Designing a helical minibinder against an ABM domain-containing protein

The target, an ABM domain-containing protein: MFGTIAKMKFKPGSVEKMQASMKEFEGRQVKGFLFNTVYRSQADPDEVWLVIGFEDEASYRANADNPETDRMARQMQEMMVAPPEWHDGEIVSMQRAEDRART

The starting binder, 92 residues long: SPLAERARRAARRLRELEEAFERVLAAGMPPAETLRRLQRLKREITELIGEYERVMAEHPEQIDAEAKRVLHDLYFFRRILKHHVIYYELKV

A model of the two together, with the target as the first chain:
Amino acid sequence: MFGTIAKMKFKPGSVEKMQASMKEFEGRQVKGFLFNTVYRSQADPDEVWLVIGFEDEASYRANADNPETDRMARQMQEMMVAPPEWHDGEIVSMQRAEDRART
Amino acid sequence: SPLAERARRAARRLRELEEAFERVLAAGMPPAETLRRLQRLKREITELIGEYERVMAEHPEQIDAEAKRVLHDLYFFRRILKHHVIYYELKV
């Protein structure tokens, strides 16, 4: 599993617009996509942390190079005050409460 | 090995491009000029990736963790450049 943690800083009042924009892309079929989780910073309500996971690095890179991802990136950056800060890495462990109940 | 030598050259070139990128951002140029320079760097990293991938394909038995790490670093930098290009396109 491979993915990123992205730090994104939004223009004042724009996080709600970001959430609406993300809903537009909810139904996309993305090869190898596993999950996303979006945090809003408690300390700074205009700062968001996007956590994304893919089955492998190849599927992650293929999505990152997809022209539709470029369109999404442009829409997102219109609401931001700087480019995203990317922190790519291998996902070495992932647990959910329901997975533990099955052991 | 041929791939290991190419990996070291690619890593050195990547550091040069990263330094050039830092200089572009620090220069305080107008957005249009900054964009042109970032676009040039994006073309250079894209060319470097293509050449490195070709050498990897020619020597599949030599692909190891270091060779893959170098490729990942190249892809990561290209994505950084892509998002900075997008940012400055929106300011022009």

The binder laid its third helix across a site built from the target's helices (Glu57 to Asp65 and Arg74 to Glu78), a loop (Met80 to Pro84) and a strand carrying Trp86 and Asp88. All structures and binding outcomes here were computed, and none was measured at the bench. Each variant was made from, and compared with, the best design so far, the current lead.

1. Binder Glu89, which formed a salt bridge with target Arg74, was changed to Phe. This was a predicted loss for binding. No reliable pose emerged, so the contacts could not be read, though removing the arginine's charge partner was a plausible cause.

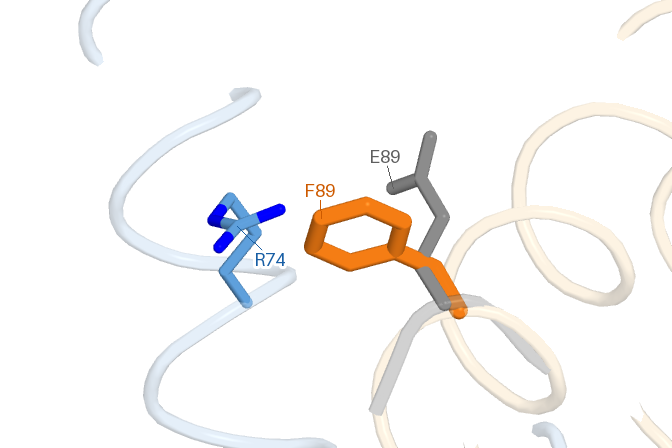
Glu89 to Phe beside target Arg74, with the old side chain gray, the new one orange and target residues blue. Each close-up shows one of several predicted models, with close polar atoms joined by dashes; the discussion ignores those that don't recur across predictions.

2. Binder Leu90, resting against target Gln77 and Glu78, became Val. The modelled complex seemed about as tightly bound, and the lead stood. Valine kept both contacts and added target Arg74, so the smaller side chain apparently served equally well.

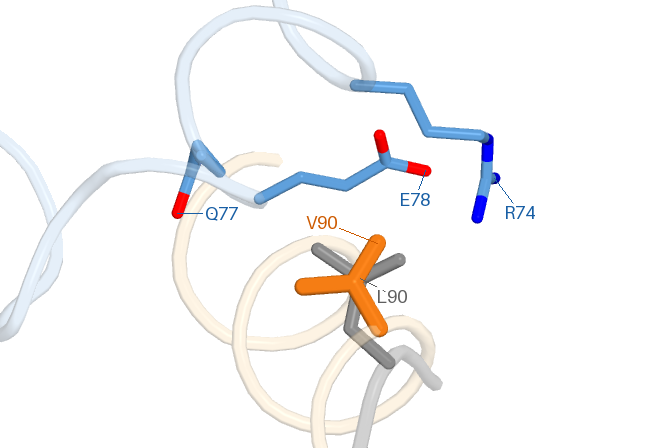
Leu90 to Val, with target Arg74, Gln77 and Glu78.

3. Binder Arg79 became Lys. The arginine had hydrogen-bonded to target Tyr60, leaned on Tyr60 and Trp86, and paired with Asp88. The calculation suggested far better binding, and this variant became the lead. Lysine retained everything except the packing against Tyr60. Its compact amine may have fitted better than the broad guanidinium, but the contacts alone did not explain so large a gain.

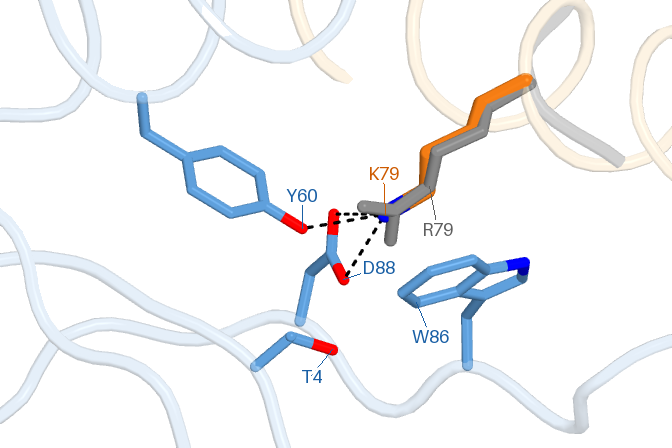
Arg79 to Lys, with target Tyr60, Trp86 and Asp88.

4. Three binder changes came together: Phe76 to Tyr, His83 to Trp and Tyr87 to Glu. On the target, Phe76 had touched Trp86 and Asp88; His83, Gln77, Pro84 and Trp86; and Tyr87, Gln77 and Val81 through Pro83. The predicted interaction gained strength, and all three were carried forward. The pose shifted: Trp83 spread over target Gln77, Met80, Ala82, Pro83 and Pro84, while Tyr76 stayed on Trp86 and Glu87 only grazed Gln77. The indole plausibly suited that largely nonpolar loop, though no single change could be credited.

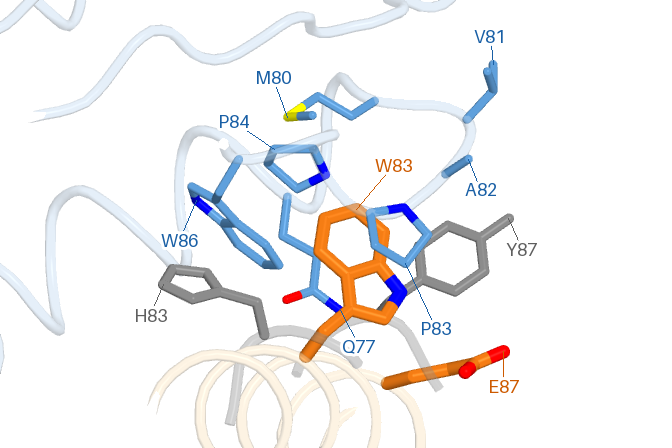
His83 to Trp and Tyr87 to Glu, with target Gln77, Met80 through Pro84, and Trp86.

5. Binder Leu71, which just brushed target Glu57, was trimmed to Ala. The change was computed to be essentially binding-neutral and was not kept. Alanine made no lasting contact, suggesting that the leucine had contributed little.

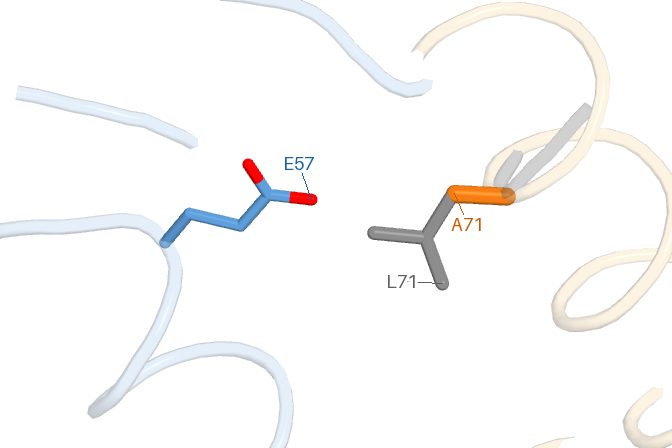
Leu71 to Ala, with target Glu57.

6. Binder Tyr75, lying against target Arg61, became Trp, and binder Glu87, at the fringe of target Gln77, became Asp. The modelled complex seemed far more loosely bound, so the lead stayed. Trp75 touched target Arg61 and Asp65, and Asp87 reached Pro83, but binder Ile80 and Trp83 lost target Trp86 and Met80, respectively. Either change might have unsettled the helix's seating.

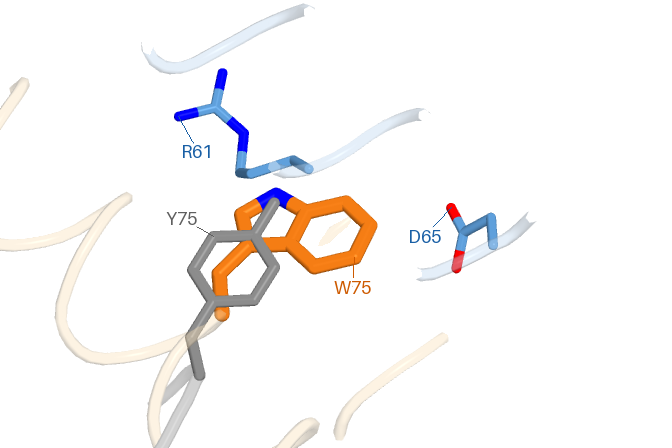
Tyr75 to Trp, with target Arg61 and Asp65.

7. Binder Tyr75, on target Arg61, became Asp, while binder Arg78, paired with target Asp65, became Lys. The prediction suggested roughly unchanged binding, and neither was retained. Lys78 preserved its salt bridge. Asp75 formed one with target Arg61 but also sat near Asp88, so attraction and repulsion may have cancelled.

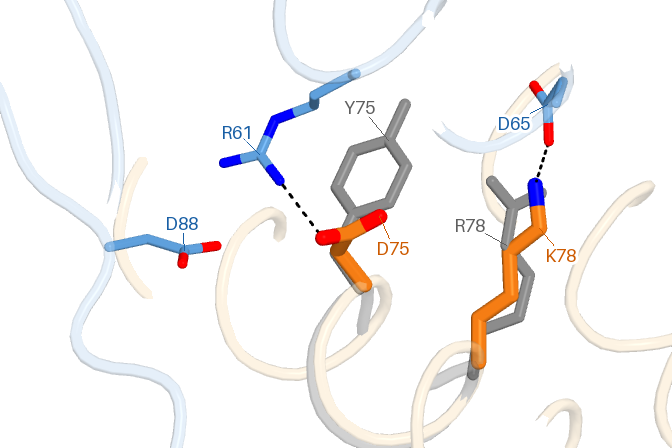
Tyr75 to Asp and Arg78 to Lys, with target Arg61, Asp65 and Asp88.

8. Binder Leu71, marginally touching target Glu57, became Tyr, and binder Tyr76, against target Trp86, reverted to Phe. The computed interaction lost much of its strength against the current lead, which remained. Tyr71 met target Arg61, and Phe76 touched Trp86 and Asp88. Binder His72 gained contacts while Ile80 and Trp83 lost some, hinting at a repositioned helix, but the added bulk and missing hydroxyl could not be disentangled.

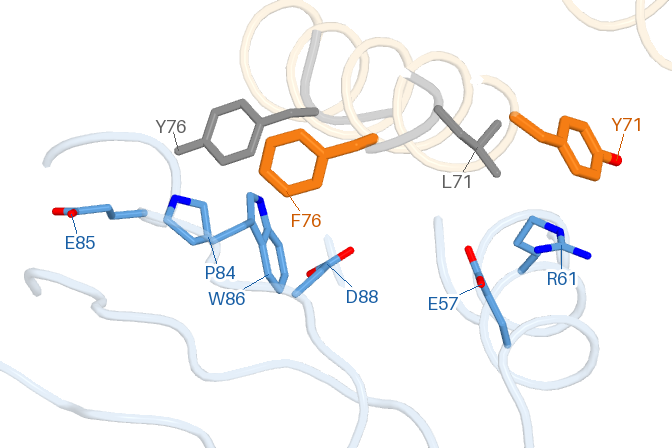
Tyr76 to Phe and Leu71 to Tyr, with target Glu57, Arg61, Trp86 and Asp88.

9. Binder His72, barely reaching target Asp88, became Phe, and binder Lys79, engaged with target Tyr60, Trp86 and Asp88, returned to Arg. The pair was a predicted loss for binding and was dropped. Arg79 made the same contacts as lysine, and Phe72 rested on target Asp88. The result agreed with the earlier preference for lysine, although a nonpolar ring beside a carboxylate may also have cost something.

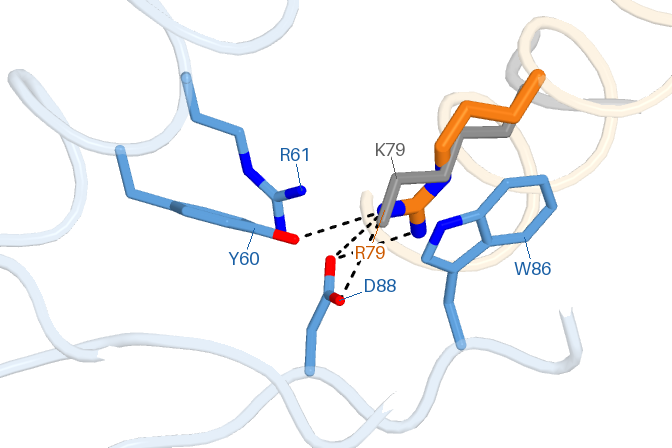
Lys79 to Arg, with target Tyr60, Arg61, Trp86 and Asp88.

10. Binder Leu71 became Lys, Arg78 became Asn and Lys79 became Ile. On the target, the first had skimmed Glu57, the second paired with Asp65, and the third engaged Tyr60, Trp86 and Asp88. The modelled complex seemed much more loosely bound, leaving the lead in place. Lys71 paired with target Glu57, but Asn78 found no steady partner and Ile79 kept only Trp86. One new salt bridge probably could not repay two lost ones and a hydrogen bond.

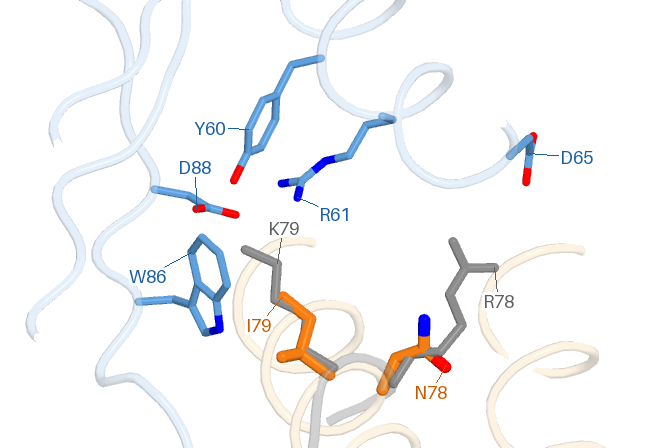
Lys79 to Ile and Arg78 to Asn, with target Tyr60, Asp65, Trp86 and Asp88.

11. Binder Tyr75, against target Arg61, was changed to Phe alone. The calculation suggested far poorer binding, and the tyrosine stayed. The ring still lay on target Arg61, though binder Ile80 lost target Trp86. The contacts hardly explained the drop, but since Asp had been tolerated and the Trp variant had not, this charged neighbourhood may have favored an oxygen-bearing tip.

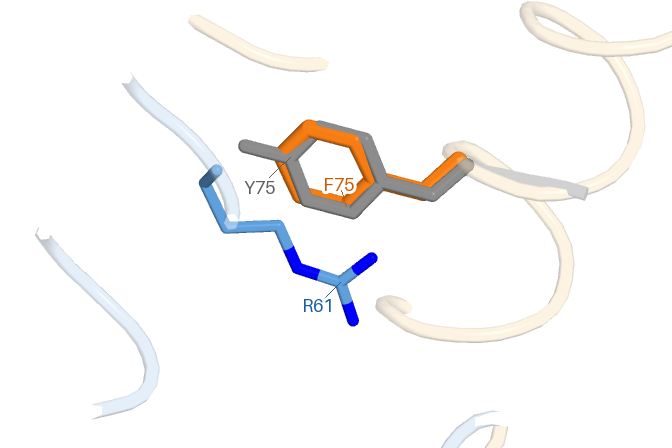
Tyr75 to Phe, with target Arg61.

12. Binder Tyr76, on target Trp86, became His, and binder Leu90, now scarcely touching target Glu78, became Glu. The predicted interaction kept about the strength of the current lead, which was retained. His76 had no consistent contact, Glu90 sat near the like-charged target Glu78, and binder Ile80 again lost target Trp86. Why these apparent drawbacks cost so little was unclear.

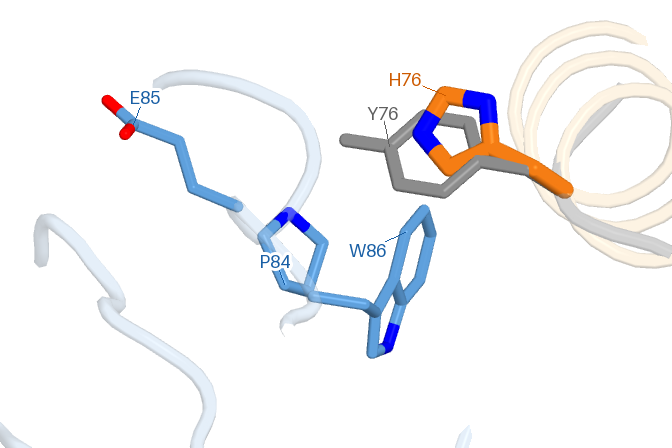
Tyr76 to His, with target Pro84, Glu85 and Trp86.

13. Binder His84, which had no steady target contact, became Trp, and binder Leu90, at the edge of target Glu78, became Gln. Together they were a predicted gain for binding and formed the new lead. Trp84 and Gln90 only brushed target Pro83 and Glu78, respectively, but binder Glu87 now hydrogen-bonded to target Gln77. The benefit may have been indirect, and could not be assigned to either change.

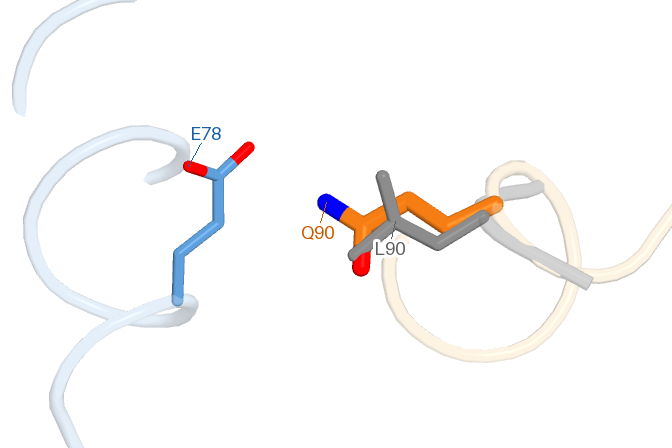
Leu90 to Gln, with target Glu78.

14. Binder Tyr76, which in this lead lay on target Trp86 and hydrogen-bonded to its backbone, became Trp. The modelled complex seemed more loosely bound, so the change was discarded. The indole touched target Glu85 and Trp86 without that hydrogen bond. Since the His variant had managed without steady contact, excess bulk may have mattered as much as the lost bond.

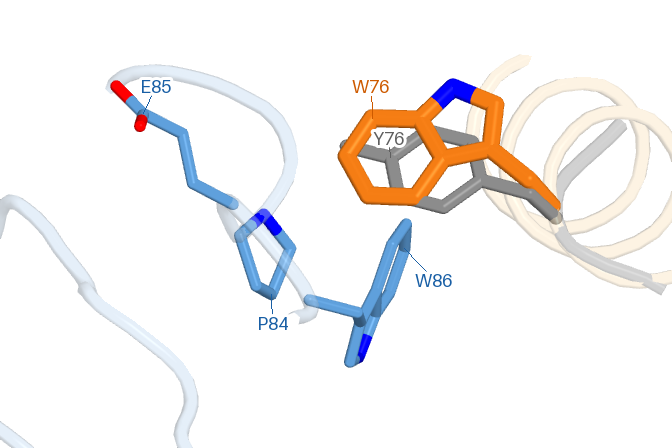
Tyr76 to Trp, with target Pro84, Glu85 and Trp86.

15. Binder Arg78, paired with target Asp65, became Lys, this time alone. The prediction suggested essentially unchanged binding, and the lead stood. The salt bridge survived, so positive charge apparently mattered more here than side-chain shape.

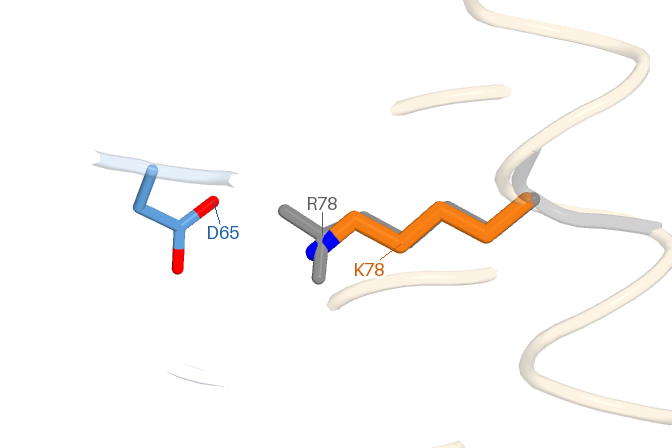
Arg78 to Lys, with target Asp65.

16. Binder Ile80 and Trp83 both became Phe, and Glu89 became Leu. On the target, Ile80 had grazed Pro83, Trp83 had covered Gln77 and the loop, and Glu89 had paired with Arg74. The computed interaction weakened greatly, and the lead was kept. Phe80 settled on target Pro83, but Phe83 missed Met80, Leu89 lost its partner, and binder Arg78 let go of target Asp65. These losses probably outweighed the gains, including a salt bridge from binder Lys82 to target Asp70.

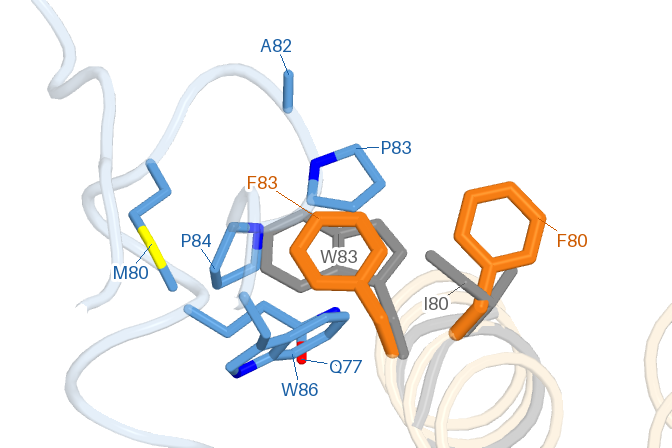
Trp83 to Phe and Ile80 to Phe, with target Gln77, Met80, Ala82, Pro83, Pro84 and Trp86.

The best design was variant 13, carrying Tyr76, Lys79, Trp83, Trp84, Glu87 and Gln90. It had a confidently modelled interface and was predicted to bind far better than the start.

Its sequence: SPLAERARRAARRLRELEEAFERVLAAGMPPAETLRRLQRLKREITELIGEYERVMAEHPEQIDAEAKRVLHDLYYFRKILKWWVIEYEQKV

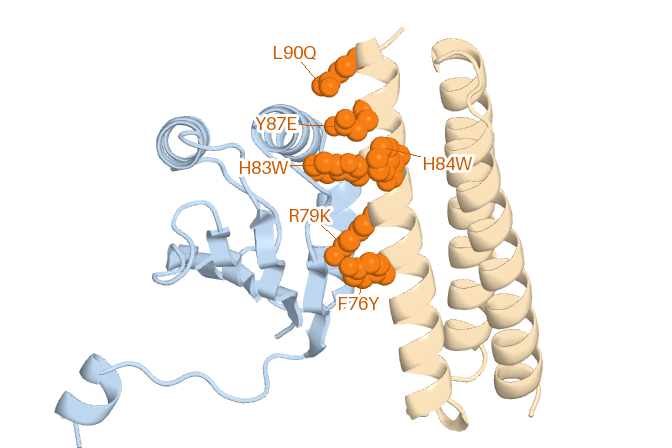
The final complex, with the target pale blue, the binder pale orange and side chains differing from the start as orange spheres.

For this target, the predictions favored a helix with aromatic packing and well-placed charges. The clearest preferences were binder Lys79, meeting target Tyr60, Trp86 and Asp88, and binder Tyr75, against target Arg61, where a variant with Asp was also tolerated. Binder position 78 suited either Arg or Lys opposite target Asp65, and position 89 suited Glu opposite target Arg74. Binder Trp83 over the target's loop and Tyr76 on target Trp86 arrived together, so their separate worth was less certain. Binder Lys82, Ile86 and Glu87 completed the interface at target Ala64, Arg74 and Gln77, while binder positions 71 and 90 tolerated smaller residues.

The predictions argued against Phe at binder position 75, Trp at 76, Arg at 79, and trading salt-bridging residues for nonpolar ones. Extra contact from a larger ring was no guarantee of better predicted binding.